# A nanobody on the helical face of HPr

The surface this nanobody covers is a patch of helices and adjoining loops, rich in acidic side chains, on the phosphocarrier protein HPr from a Chloroflexota bacterium. All structures and binding effects here come from computation, not measurement.

Target sequence: MASIDLTVRNPSGLHARPAARFVQAAGRFSSKITVENLDREGSPSIDAKSILLVMTIGVGKGDRIRITALGDDAEPALEALREAVESGLGEPVGT

Starting nanobody: QVQLQESGGGLVQAGGSLRLSCAASGNTISKRTMGWYRQAPGKEREFVAAIARSGKTGYADSVKGRFTISRDNAKNTVYLQMNSLKPEDTAVYYCASMASDYWGQGTQVTVSS

Predicted starting complex, target first:
């Protein structure tokens, strides 16, 4: 089991098209992958491969998330999700 | 944009070996998580192997111990060494950039008994 913490910096956070891109990237791996919103008290850790569940944890711009992966491809999975989030999930992340 | 081109597929006898290549152009792969997928006739596309930027790897249970993913950043190329091939490894093999929606065209691997 491995995990990383990231700050989400794109304007829409994990809503709309950015959420879909996050879920698509997670879905490419065989590991079980979960995400939780570290800046929302009581946030559940939910299936990162479910667009519906990802949208329920209310991740906005500036929120910190924890991504956890379990499986034989866990390390590549976490690295790919870091890449996707840090590049803004299809939105600009600054000037 | 990244352009991905697979090569190295072909017909091979069971127990044999093949090495697939995925040449990337238009961008470097050194900072990307790259992977291989396969799709057999009548089946869904399935994960085979991935390699992180750090060099950490992951494999599907069905290929672990037989297949090896590697990367040559100087040649901007990802490899899949496939040993001890079985008829059930028959599929079209695809290279992918795992964080984004970039896929190659695929290369056919056929393993005869």
């Amino acid at each position: 089991m491995a995990s990383i913490d990231l700050t989400v910096r794109n304007p829409s956070g994990l809503h709309a098209r950015p959420a879909a891109r996050f879920v698509q990237a997670a879905g490419r791996f065989s590991s079980k992958i979960t995400v939780e919103n570290l800046d929302r008290e009581g946030s559940p850790s939910i299936d990162a491969k479910s667009i519906l569940l990802v949208m329920t944890i209310g991740v906005g711009k500036g929120d910190r998330i924890r991504i956890t992966a379990l499986g034989d491809d866990a390390e590549p999975a976490l690295e790919a999700l870091r890449e996707a989030v840090e590049s803004g999930l299809g939105e600009p992340v600054g000037t | 944009q990244v352009q991905l081109q697979e090569s190295g597929g072909g017909l091979v006898q069971a127990g044999g070996s093949l090495r697939l290549s995925c040449a990337a152009s238009g961008n470097t792969i050194s900072k990307r998580t790259m992977g291989w997928y396969r799709q057999a006739p009548g089946k869904e596309r399935e994960f085979v192997a991935a390699i992180a930027r750090s060099g950490k790897t992951g494999y599907a249970d069905s290929v672990k111990g037989r297949f090896t993913i590697s990367r040559d950043n100087a040649k901007n190329t990802v490899y899949l060494q496939m040993n001890s091939l079985k008829p059930e490894d028959t599929a079209v093999y695809y290279c992918a950039s795992m964080a984004s929606d970039y896929w190659g065209q695929g290369t056919q691997v056929t393993v005869s008994s």

Numbering runs sequentially along each chain, with no antibody scheme. The patch takes in target R28, F29, D72, D73 and a helix carrying E75, P76, E79, A80 and E83. The starting nanobody is the first working design.

## Y59F

Where Y59F is made, the predicted affinity is preserved. In the binder's CDR2, both rings only graze target D72, so the tyrosine hydroxyl seems dispensable. A hydrogen bond appears between binder S54 and target E79 without evident benefit, and Y59 stays.

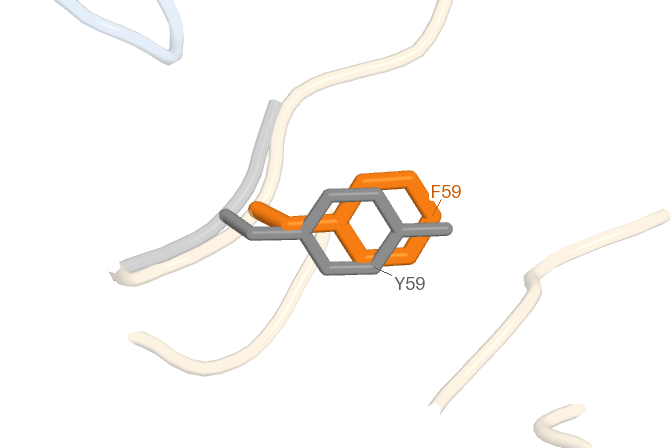
Y59F, with the old side chain in gray and the new in orange; target residues, blue in these close-ups, are too distant to appear. The close-ups each come from a single predicted structure, whose polar contacts are dashed; the discussion ignores those that don't recur across predictions.

## K31N

Benchmarked against the working design, the K31N variant ranks about equally for predicted binding. Lysine and asparagine at this CDR1 position each just brush target E83, so the positive charge probably contributes little. K31 is kept.

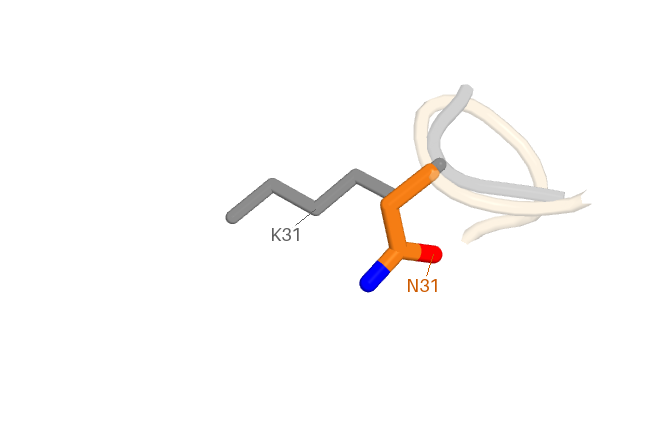
K31N, with no target residue near enough to draw.

## T33D

With T33D introduced, the modelled affinity falls steeply. Binder T33, in CDR1, rests against target P76 and A80 and hydrogen-bonds to E83 through both backbone and side chain. The variant cannot be placed reliably. Aspartate likely fits poorly here, lacking threonine's methyl and hydroxyl and bringing negative charge beside a glutamate. T33 stays.

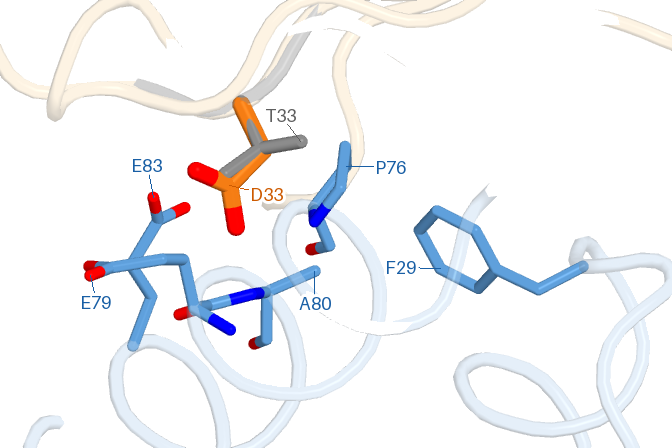
T33D laid onto the earlier design's pose, among target F29, P76, E79, A80 and E83.

## S97N

S97N is a predicted gain for binding. This CDR3 residue gives up a backbone hydrogen bond to target R28 and now barely reaches it. Elsewhere, binder F47 settles against target F29, the backbone interaction between binder Y59 and target D72 forms a hydrogen bond, and binder D61 no longer sits close to the like-charged D72. The benefit may therefore come from a small shift of the whole interface. N97 enters the working design.

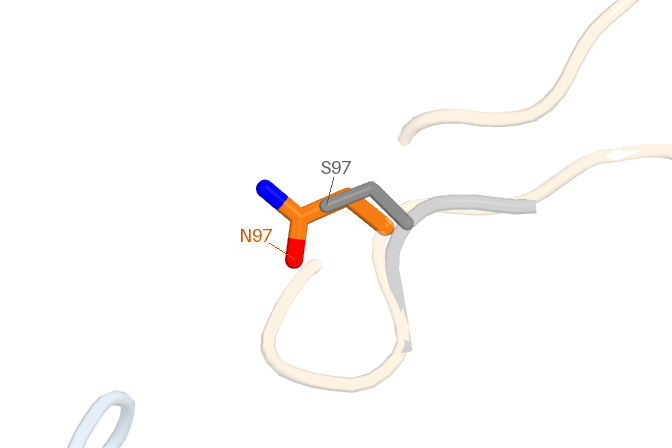
S97N, with no target residue in drawing range.

## D101T

Where D101T is made, the computed affinity drops sharply. Binder D101, in CDR3, forms a salt bridge with target R28, and the threonine variant has no dependable binding pose. A side chain that branches so near the backbone may sit awkwardly and fail to engage the arginine, though shape and charge are not separated here. D101 is retained.

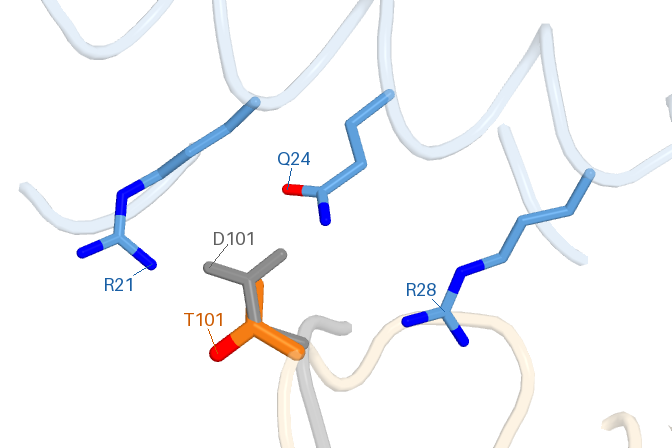
D101T beside target R21, Q24 and R28.

## A50Y

Against the working design, the A50Y variant ranks far lower for predicted binding. The methyl of binder A50, in CDR2, nestles against target F29 and P76. With tyrosine, no convincing complex emerges, most likely because the ring needs more room than this close fit allows. A50 stays.

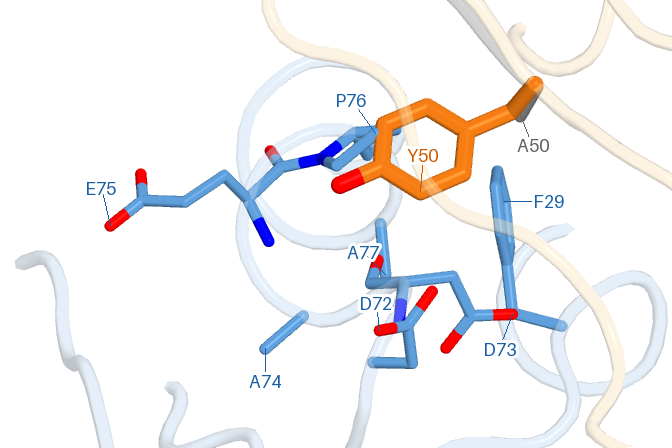
A50Y overlaid on the earlier design's pose, near target F29, D72, D73, E75 and P76.

## G55L

With G55L introduced, the predicted affinity rises. Neither glycine nor leucine at this CDR2 position keeps a lasting contact with the target. The neighbors change, however: binder R53 and S54 gain backbone hydrogen bonds to target E79, and the S54 side chain bonds to it too, while binder F47 leaves target F29. Replacing a flexible glycine may settle the loop into a shape that suits E79. L55 joins N97 in the working design.

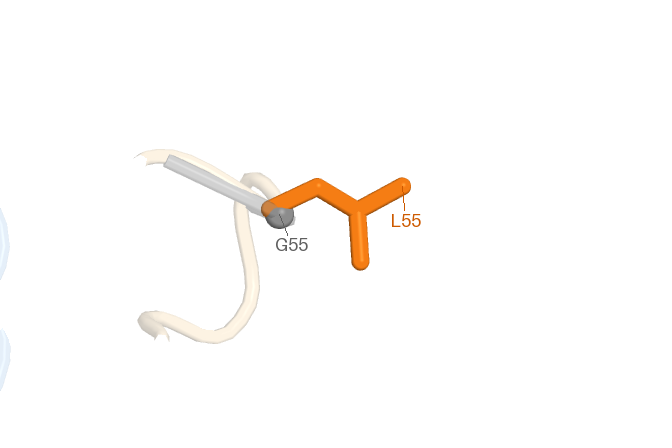
G55L, with no target residue close enough to show.

## R32N+A52Y

R32N+A52Y is a large predicted loss for binding. Before the change, binder R32 in CDR1 only skims target E83, while A52 in CDR2 lies against target P76 and E79. Afterward the pose is uncertain. Crowding by tyrosine is plausible, but neither replacement is tried alone, so the blame cannot be assigned. Neither is carried forward.

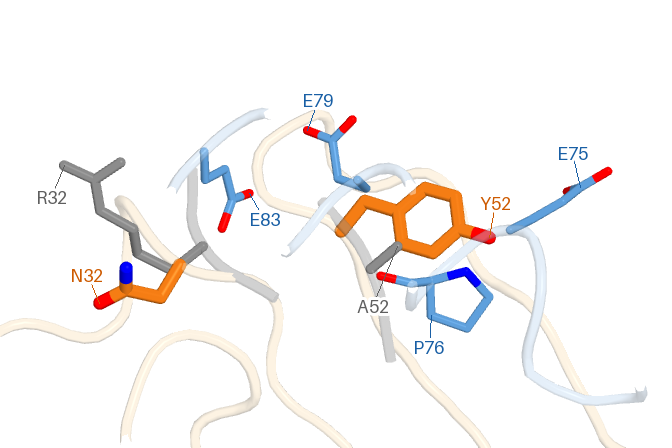
R32N+A52Y with target E75, P76, E79 and E83.

## D101N

Where D101N is made, the modelled affinity is essentially unchanged. The salt bridge from this CDR3 residue to target R28 becomes a hydrogen bond. Asparagine has nearly the shape of aspartate, so comparison with D101T suggests that a well-placed oxygen matters more than a full charge. The working design keeps D101.

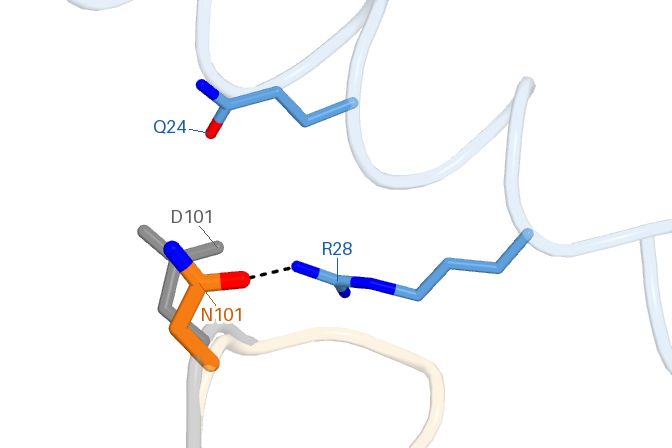
D101N next to target Q24 and R28.

## S54G

Compared with the working design, the S54G variant ranks lower for predicted binding. Binder S54 holds target E79 by backbone and side-chain hydrogen bonds, whereas glycine makes no stable contact. The backbone bond from binder R53 to E79 also goes, and the return of binder F47 to target F29 does not compensate. The serine hydroxyl appears to help anchor CDR2, and it stays.

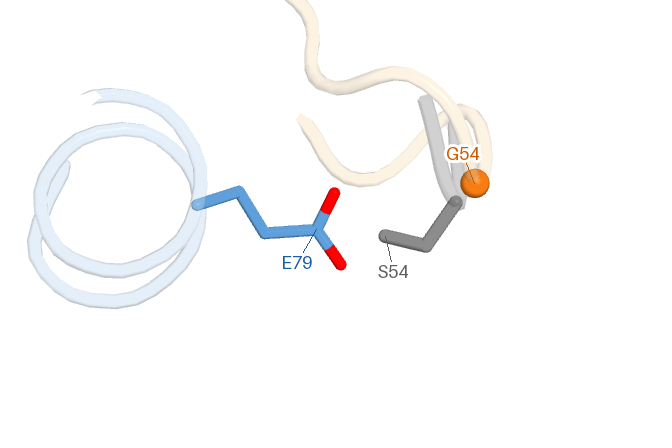
S54G and target E79.

## T33N

With T33N introduced, the computed affinity falls a long way. Binder T33 still packs against target P76 and A80 and bonds to E83, and by now also hydrogen-bonds to the A80 backbone. The asparagine variant finds no trustworthy pose. Because it is neutral, charge alone is unlikely to explain the T33D result, and this site probably needs threonine's compact shape. T33 remains.

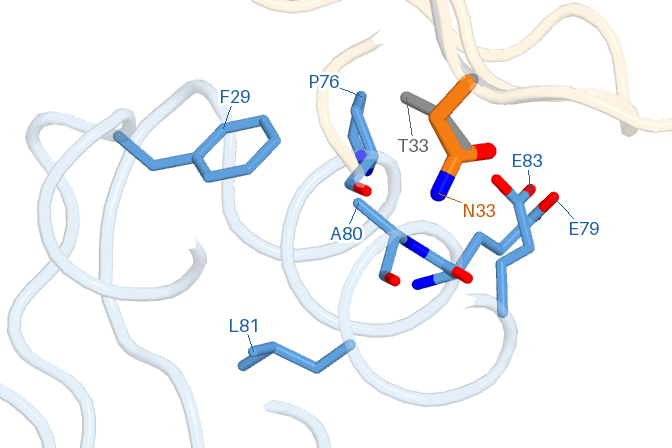
T33N superimposed on the earlier design's pose, with target F29, P76, E79, A80, L81 and E83.

## T33F+D101S

T33F+D101S is a heavy predicted loss for binding. The pair removes the binder threonine seated on target P76, A80 and E83 together with the aspartate paired with target R28, and the complex cannot be modelled with confidence. Phenylalanine may be too bulky and serine too short, but their effects cannot be separated. Both are discarded.

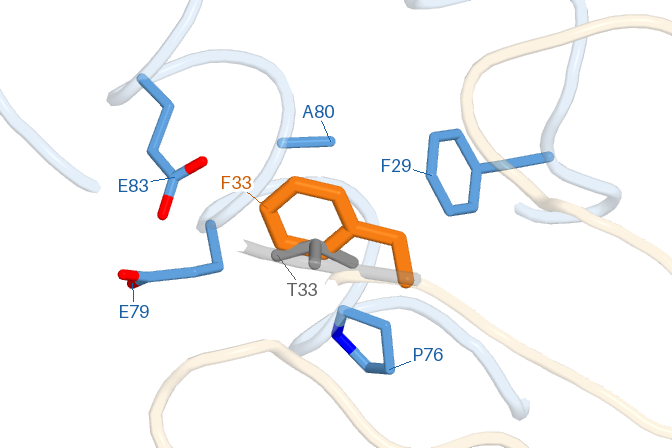
The T33F replacement among target F29, P76, E79, A80 and E83.

## K56M

Where K56M is made, the predicted affinity drops severely. Binder K56, in CDR2, lies along target E75, and the methionine variant has no well-defined pose. Methionine could offer similar packing, so that contact alone does not explain the loss. The positive charge may matter on so acidic a surface. K56 is kept.

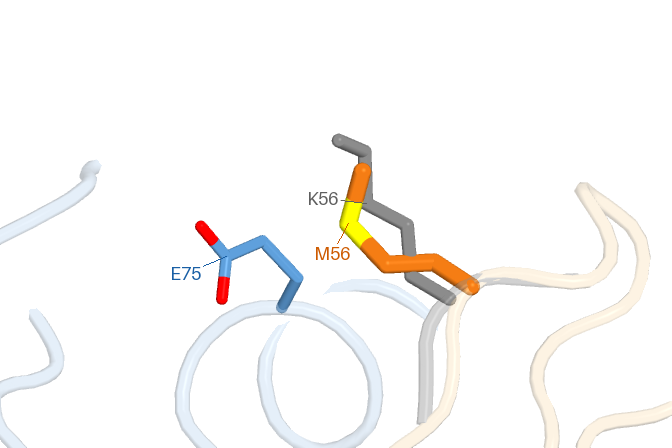
K56M beside target E75.

## D101P

Benchmarked against the working design, the D101P variant ranks lower for modelled binding. The salt bridge to target R28 disappears, and proline only glances off target R21 and R28. Around R28, binder N97 gains a backbone hydrogen bond, M98 loses one, and W103 moves in to pack. Proline has no side-chain oxygen to offer, which fits the loss, but the contacts do not explain why it fares better than threonine. D101 stays.

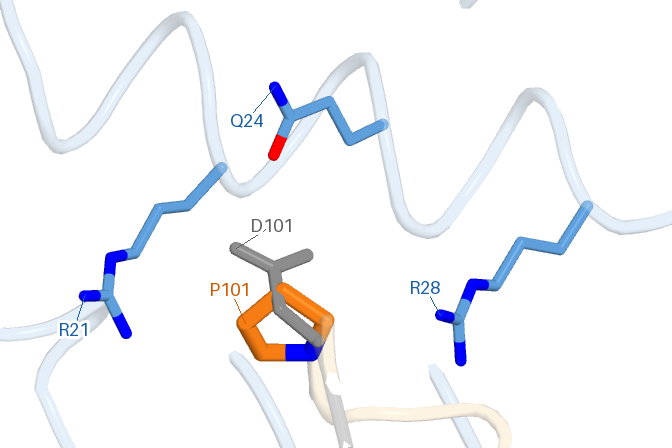
D101P near target R21, Q24 and R28.

## S54K

With S54K introduced, the expected affinity falls markedly. Binder S54's hydrogen bonds to target E79 vanish and lysine finds no steady partner, although binder F47 regains target F29. Opposite charge is apparently not enough: as with glycine, the likely cost is losing a short hydrogen-bond donor at the right distance. S54 is retained.

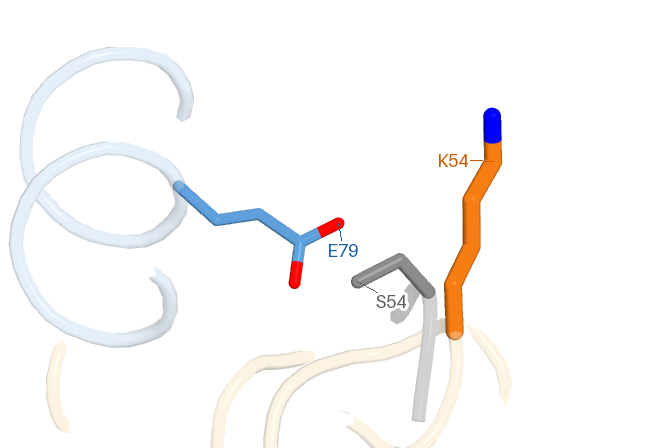
S54K with target E79.

## R32W+R53A

R32W+R53A is a predicted gain for binding. In CDR1, tryptophan packs against target E83, which R32 hardly reached. In CDR2, R53 had a backbone hydrogen bond to target E79 but sat near the like-charged target R82, whereas alanine only lightly touches E79 and E83. Added packing, relief from repulsion or both could account for the gain. The pair is carried forward together.

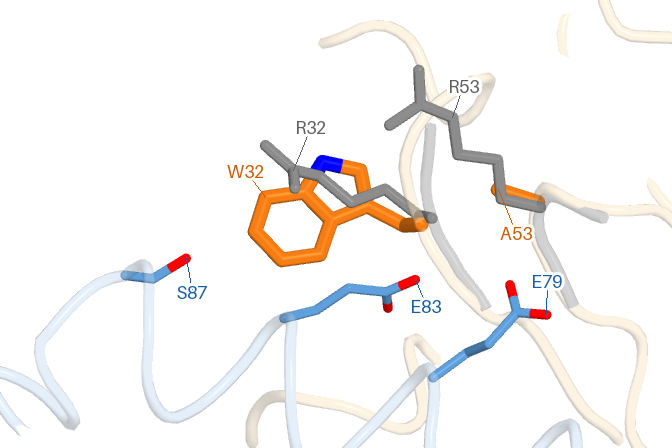
R32W+R53A alongside target E79, E83 and S87.

## The best design and what the target wants

The best design carries R32W+R53A+G55L+S97N. Its modelled interface is confident, and its predicted binding is far better than that of the starting nanobody.

Best design: QVQLQESGGGLVQAGGSLRLSCAASGNTISKWTMGWYRQAPGKEREFVAAIAASLKTGYADSVKGRFTISRDNAKNTVYLQMNSLKPEDTAVYYCANMASDYWGQGTQVTVSS

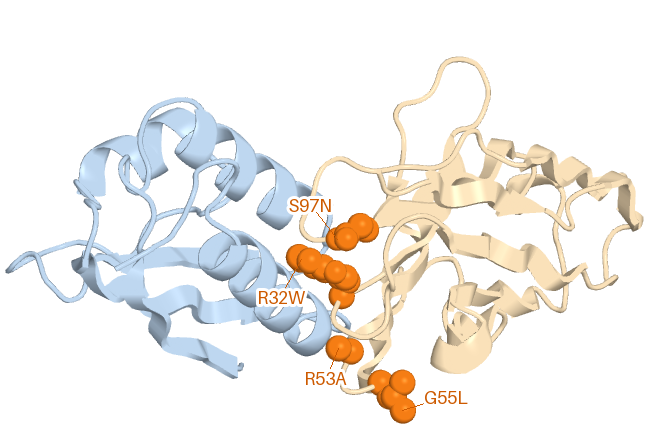
The whole final complex, with the target in pale blue, the binder in pale orange and side chains that differ from the start as orange spheres.

Along the target helix, the predictions favor small binder side chains. Threonine at 33 combines packing on P76 and A80 with hydrogen bonds to E83, and serine at 54 holds E79. Alanine suits position 50, against F29, and probably position 52, against P76 and E79. Lysine is favored at 56, where it ends up in a salt bridge with E75, much as binder K64 pairs with target D72.

Target R28 is the other anchor, held by binder Y37, the backbone of M98 and S100, and the side chain at 101, where the predictions favor aspartate or asparagine. They also favor N97 and L55, which seem to act indirectly, and W32 with A53 as a pair.

The replacements to avoid, on these predictions, are aspartate or asparagine at binder position 33, a large ring at 50, glycine or lysine at 54, methionine at 56, and threonine or proline at 101. Even on this acidic patch, a positive charge appears useful only where it is well placed.